# Mutating a minibinder against a MarR-type protein

The target is an HTH marR-type domain-containing protein from Hymenobacteraceae.

Target sequence: MTLNKEFGISSFRNEWQKASLSILYTYGFLSNGYESFFKKHNLTTQQYNALRILRDQFPKPVSTSFLREKMMDKMSDASRLVSRLSAKGLVTVTQNPSDKRLVNILISAEGQKLCNEIDADLHNLDALLKGLSEEEALTLIELLAKARASILRQTNEEVETAVESVNA

Starting binder: MTEEEIKEIKKKASEIWEKLEDLLMQMFKVRRKMRDLAEDVEDEEDEEYKEEDKKLKKELKKLEDEFERLWEEATELEEILKEQ

This is the structural model for those sequences.
Amino acid sequence: MTLNKEFGISSFRNEWQKASLSILYTYGFLSNGYESFFKKHNLTTQQYNALRILRDQFPKPVSTSFLREKMMDKMSDASRLVSRLSAKGLVTVTQNPSDKRLVNILISAEGQKLCNEIDADLHNLDALLKGLSEEEALTLIELLAKARASILRQTNEEVETAVESVNA
Amino acid sequence: MTEEEIKEIKKKASEIWEKLEDLLMQMFKVRRKMRDLAEDVEDEEDEEYKEEDKKLKKELKKLEDEFERLWEEATELEEILKEQ
Repeated sequence: MTLNKEFGISSFRNEWQKASLSILYTYGFLSNGYESFFKKHNLTTQQYNALRILRDQFPKPVSTSFLREKMMDKMSDASRLVSRLSAKGLVTVTQNPSDKRLVNILISAEGQKLCNEIDADLHNLDALLKGLSEEEALTLIELLAKARASILRQTNEEVETAVESVNA
Repeated sequence: MTEEEIKEIKKKASEIWEKLEDLLMQMFKVRRKMRDLAEDVEDEEDEEYKEEDKKLKKELKKLEDEFERLWEEATELEEILKEQ
């Protein structure tokens, strides 16, 4: 039995549910726009995200664990992602000399060149939202920050209650 | 409008909003498949990849069109309820 049936509500719409659906729906469109943009550079969004992380760490090699922790989508299979990038010649993977169970991942010169080419083209991602005025974009940023704070407060209140019960 | 007509409009709006949530979940599933397909491809010119990608894009478009149609219908029903 769903909450709707339990409460006997003939209409289960409110503005917060509508806002939630709007955000999730809009995310889908934005995600498609990003994928279309990176496809022009023969990458997925996650592959580009990984390359940016690796370039930011260069010349320091990183582990798959480090990469996974820094990725925007933590549910991505980092090992498979690295394998695809290596096959494209955009990263190099070597065994960690201090621990043979670990790998060292380093962006290649070709990978750095590709990141620089993409960075020069990033203004075309901005175009996805230029149907908004600058004032509208600033308002959207403010409202999304408020929404995130509200979501975080709800989850943090549950965690903080549990921590306070355990803290001695 | 009669009390019964108002009740029927509210019920219809509620059913549409539930369907919108289901459509959104379906869109998430299709987008996840598209992302996984793109991450697995070795050669983006592969015909099997291109055909599956095209099929998924068509499925997503159908879901998006239905979402937009129902969103508009729900909005119209809500406007009617405000005018009562």

None of these binders has been made or assayed, so every structure and outcome is a prediction.

## 1. E44F+E64R

Binder Glu44, in the loop between the helices, only brushes target Asn42 and Lys88, while Glu64 on helix 2 contacts target Tyr25 and Phe29. The pair is predicted to be advantageous and becomes the parent.

Phe44 lies against target Lys39, Asn42 and Leu43, and binder Tyr49 now engages that lysine too. Arg64 keeps only the Phe29 contact, and binder Arg31 loses its hydrogen bond to target Gly28. The new loop packing plausibly outweighs these losses, though neither mutation is tried alone.

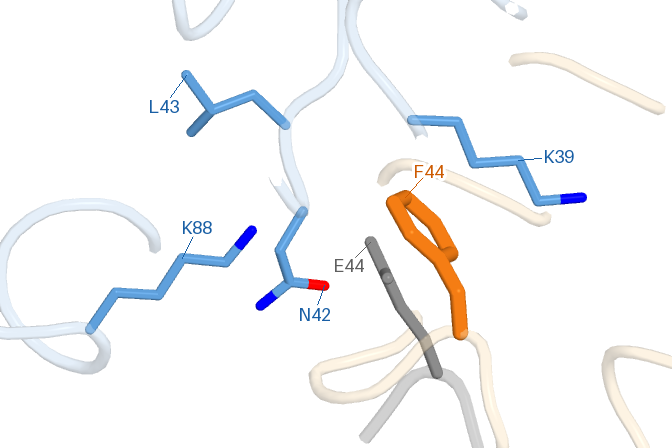
E44F beside target Lys39, Asn42, Leu43 and Lys88, with the old side chain gray, the new one orange and target residues blue. Only one of the repeated predictions is pictured each time, with dashes for its possible hydrogen bonds; the description keeps to bonds found in a majority of the models.

## 2. W17F+D43L

On binder helix 1, Trp17 covers target Arg13, Gln17, Lys18 and Leu21; loop residue Asp43 grazes target Asn42. This variant ranks lower, so the parent stays.

Phe17 reaches only target Gln17 and Leu21, and Leu43 finds no lasting partner. The smaller ring probably covers too little of the patch.

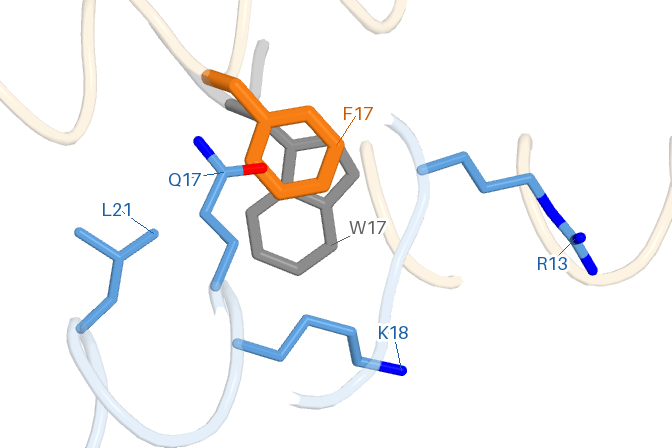
W17F with target Arg13, Gln17, Lys18 and Leu21.

## 3. W17E+W71G

Binder Trp17 shares target Lys18 and Leu21 with Trp71 of helix 2. With both replaced, computed binding goes down sharply.

Glu17 hydrogen-bonds to target Gln17 and the Arg13 backbone, Gly71 touches almost nothing, and binder Glu21 slips off target Leu21. Polar contacts apparently cannot replace the burial that the large rings provide.

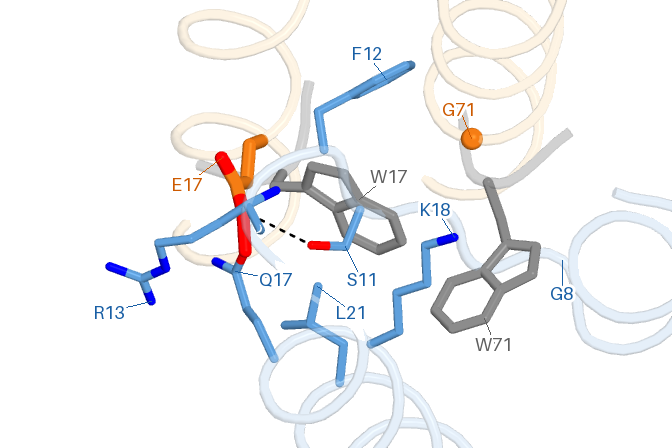
W17E+W71G with target Arg13, Gln17, Lys18 and Leu21.

## 4. E21V+L81F

Binder Glu21 on helix 1 hydrogen-bonds to target Gln17 and rests on Leu21; near the binder's end, Leu81 skims target Phe12. The mutations are predicted to be tolerated, ranking about level, and are not kept.

Val21 retains the leucine contact, while Phe81 has no stable one. The hydrogen bond to Gln17 therefore looks dispensable.

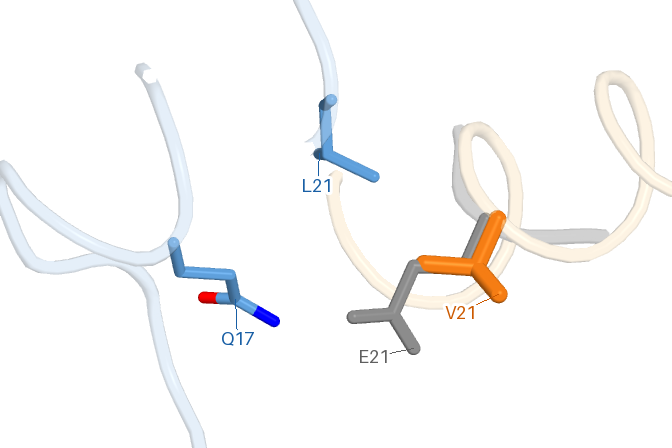
E21V with target Gln17 and Leu21.

## 5. R35E+F44D

Binder Arg35 on helix 1 lightly touches target Tyr27 and Ser31, and Phe44 covers the patch around target Lys39. The predicted effect is negative.

The binder's new Glu35 sits near the target's Glu35 and Asp73. Asp44 gives up the loop packing, and binder Tyr49 leaves target Lys39. Charge repulsion and lost burial may both contribute.

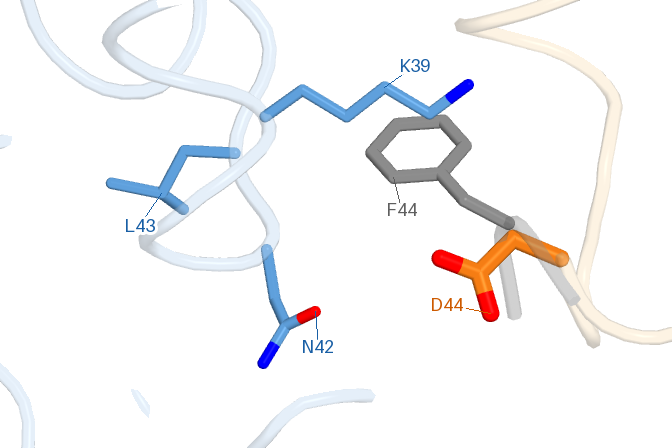
F44D with target Lys39, Asn42 and Leu43.

## 6. R31P+F67M

Binder Arg31 on helix 1 lies over target Gly28, and Phe67 on helix 2 leans on target Tyr25. The variant comes out far behind in the prediction.

The complex cannot be modelled reliably, so there are no new contacts to interpret. Proline likely disrupts the helix, although losing the aromatic ring could also matter.

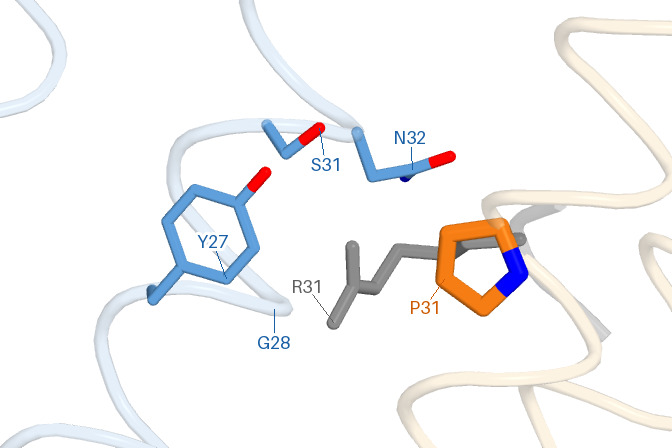
R31P with target Tyr27, Gly28, Ser31 and Asn32.

## 7. D40E+F44D

Late in helix 1, binder Asp40 forms a salt bridge with target Arg80, and its backbone hydrogen-bonds to Arg84. Binder Phe44 sits against target Lys39, Asn42 and Leu43. Changing both is predicted to be severely damaging.

Again the binder's placement is uncertain. F44D also appears in the milder loss of trial 5, hinting that the longer acid at position 40 adds harm despite its unchanged charge.

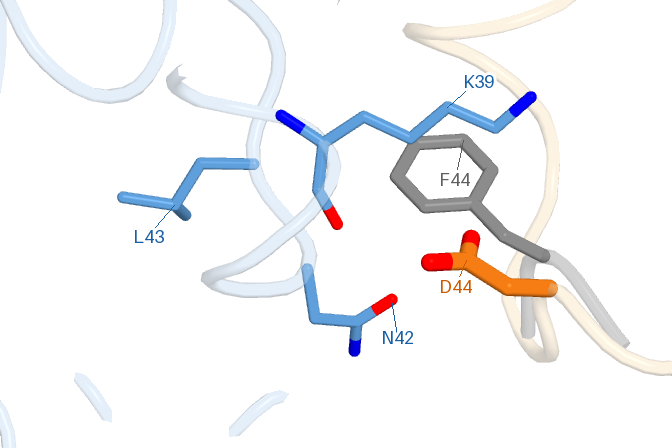
F44D, laid onto the parent's pose, with target Lys39, Asn42 and Leu43.

## 8. R31L+R35Q

Binder Arg31 rests on target Gly28, while Arg35 just reaches target Tyr27 and Ser31. Computed binding goes up, making this the new parent.

Gln35 hydrogen-bonds to target Ser31, and Leu31 makes only light contact. Binder Arg64 gains interactions with target Tyr25 and the Gly28 backbone. Shorter, neutral side chains may let the helices settle more snugly here.

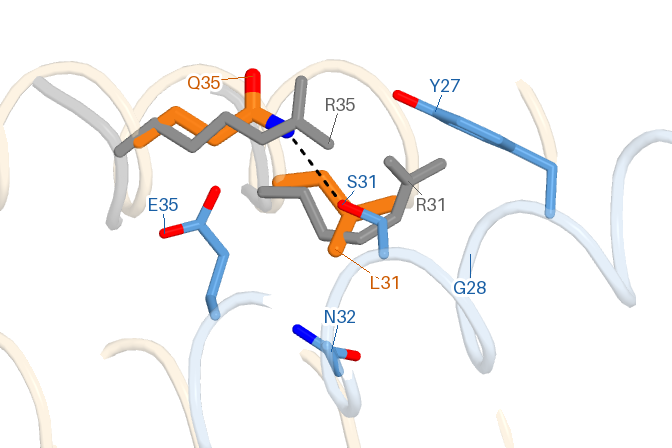
R31L+R35Q with target Tyr27, Gly28, Ser31, Asn32 and Glu35.

## 9. L60F+E78Q

On binder helix 2, Leu60 grazes target Asn32. Binder Glu78 pairs with target Lys18, touches Phe12 and lies near the like-charged Glu15. The variant ranks far lower.

Gln78 hydrogen-bonds to target Glu15 and Lys18, while Phe60 remains marginal. Binder Arg64 loses its hydrogen bonds to target Tyr25, Gly28 and Asn32. The missing salt bridge, crowding from the new ring, or both could be responsible.

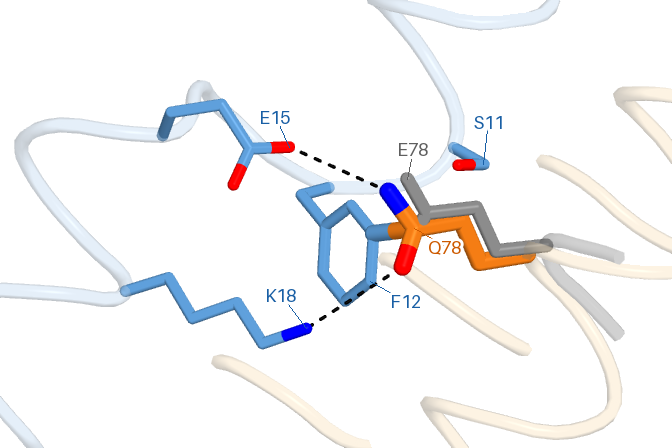
E78Q with target Ser11, Phe12, Glu15 and Lys18.

## 10. W17V+L24Y

In this parent, Trp17 contacts target Phe12, Lys18 and Leu21. Further along helix 1, binder Leu24 meets target Leu21, Leu24 and Tyr25. The predicted effect is strongly negative.

Val17 keeps only target Phe12, and Tyr24 only target Leu24. Binder Phe28 also separates from target Leu24 and Tyr27. Despite some new packing elsewhere, valine probably leaves a gap, and tyrosine may be too bulky.

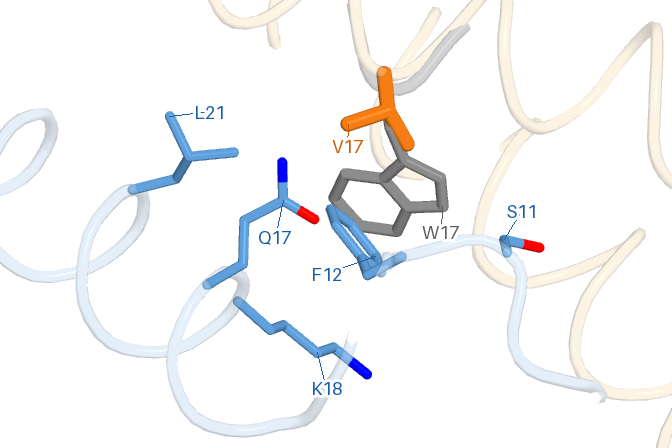
W17V with target Phe12, Gln17, Lys18 and Leu21.

## 11. E21F+Q35N+D40L

Binder Glu21 makes polar contacts with target Arg13 and Gln17, Gln35 with target Ser31, and Asp40 with target Arg80 and Arg84. Computed binding drops steeply.

Phe21 rests on target Leu21, Asn35 loses the serine hydrogen bond, and Leu40 keeps the backbone bond but merely lies against target Arg80. Since trial 4 tolerates losing Glu21, suspicion falls on the other lost polar contacts or the bulk of Phe21.

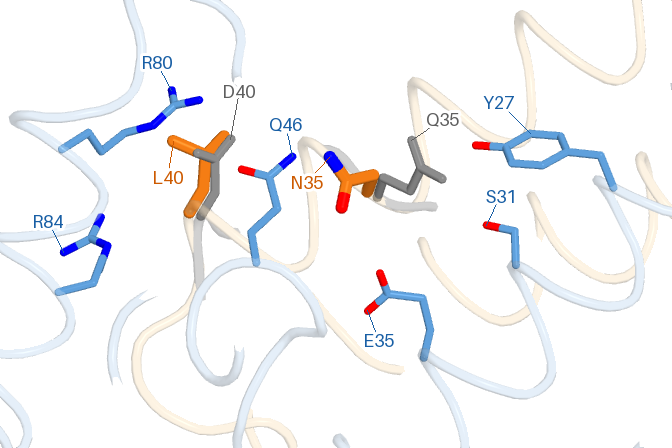
D40L+Q35N with target Ser31, Glu35, Arg80 and Arg84.

## 12. K10N+Q35H

Early in helix 1, binder Lys10 skims target Ser10 and Ser11, while Gln35 hydrogen-bonds to target Ser31. This pair comes out behind in the prediction.

Asn10 stays peripheral, and His35 only brushes target Glu35. Losing the serine hydrogen bond is the likelier cause.

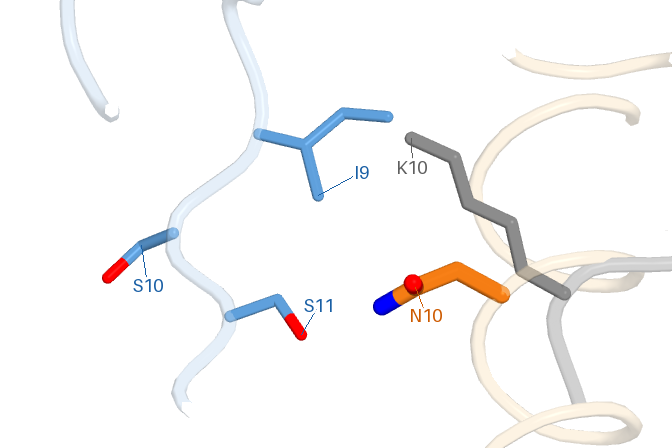
K10N with target Ile9, Ser10 and Ser11.

## 13. K10E+L24V+L37A

Binder Lys10 lies loosely by target Ser10 and Ser11, and binder Leu24 contacts target Leu21, Leu24 and Tyr25. Leu37, also on binder helix 1, has no regular partner. The variant ranks higher and takes over as parent.

Glu10 grazes target Phe12, Val24 retains only target Leu24, and Ala37 stays out of contact. These contacts do not explain the gain.

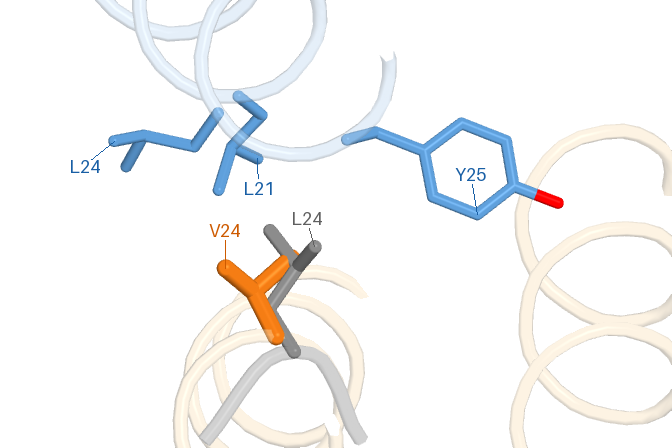
L24V with target Leu21, Leu24 and Tyr25.

## 14. F67N+E78D

Binder Phe67 presses on target Tyr25, and Glu78 forms a salt bridge with target Lys18. The mutations are predicted to be highly damaging.

Both replacements keep those contacts, but binder Glu68 loses its hydrogen bond and packing with target Tyr25. Small, polar asparagine is probably a poor partner for that ring, and the shorter aspartate may pair less comfortably.

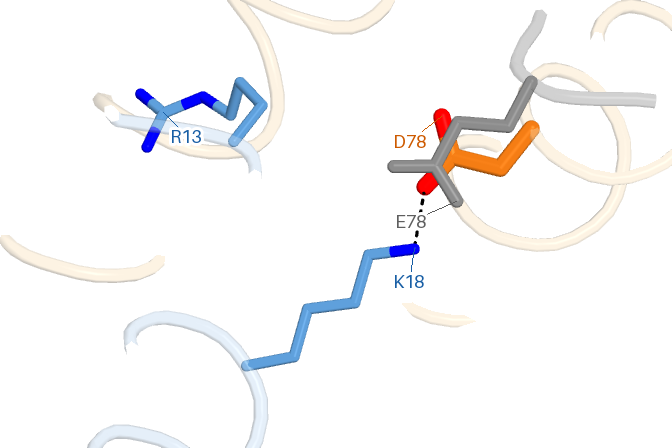
E78D with target Arg13 and Lys18.

## 15. D40N+L60Y

Binder Asp40 pairs with target Arg80, while Leu60 hardly reaches target Asn32. Computed binding goes down.

Asn40 trades the salt bridge for a hydrogen bond, and Tyr60 makes only glancing contacts. Binder Arg64 loses its hydrogen bonds to target Gly28 and Asn32, as in trial 9. Both the lost charge and an aromatic ring at position 60 are plausible causes.

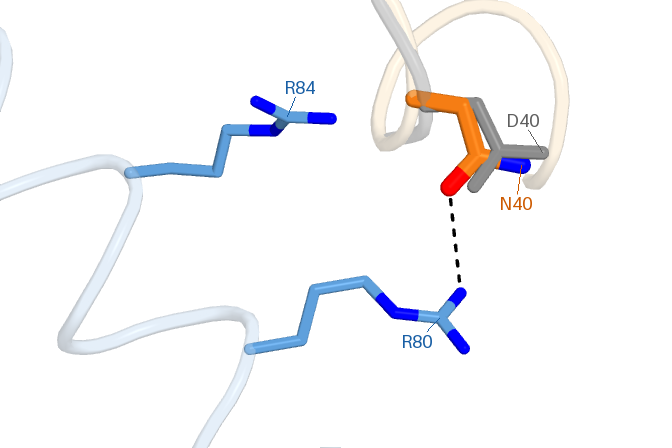
D40N with target Arg80 and Arg84.

## 16. F28V+L31A

In the middle of helix 1, binder Phe28 lies against target Leu24 and Tyr27, and Leu31 brushes target Gly28 and Asn32. The variant ranks far below the parent.

Neither smaller residue holds a contact, and binder Arg64 loses its bond to target Asn32. The mutations likely hollow out the center of the interface.

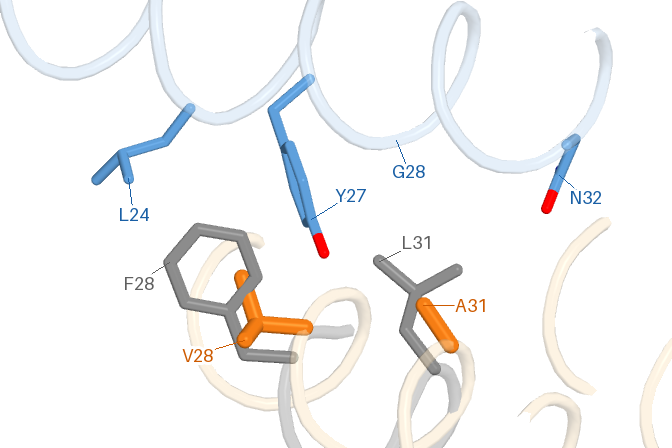
F28V+L31A with target Leu24, Tyr27, Gly28 and Asn32.

## The final design and what the target favors

The best design comes from trial 13 and carries K10E+L24V+R31L+Q35's parent mutation R35Q+L37A+E44F+E64R. It ranks far above the start, with a confidently predicted interface.

Final binder: MTEEEIKEIEKKASEIWEKLEDLVMQMFKVLRKMQDAAEDVEDFEDEEYKEEDKKLKKELKKLRDEFERLWEEATELEEILKEQ

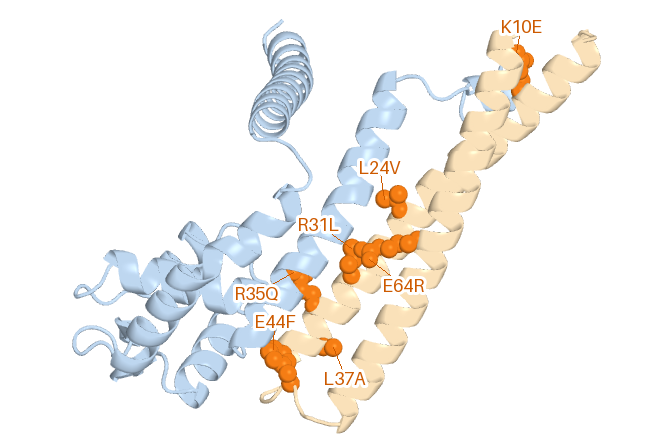
The final complex, with the target pale blue, the binder pale orange and side chains that differ from the start as orange spheres.

Every trial combines mutations, so individual preferences are inferences. The predictions favor large aromatics on the binder: Trp17 and Trp71 over target Lys18 and Leu21, Phe28 against target Leu24 and Tyr27, Phe67 on target Tyr25, and Phe44 beside target Lys39 and Leu43.

They also favor polar side chains of suitable reach: Asp40 for target Arg80, Glu78 for target Lys18, Gln35 for target Ser31, and Arg64 for target Asn32 and the Gly28 backbone. Modest aliphatic residues fit binder positions 24 and 31.

Designs fare worse in the predictions when they shrink the aromatics, neutralize or resize Asp40 or Glu78, put acids at 35 or 44, add rings at 24 or 60, or place proline within helix 1.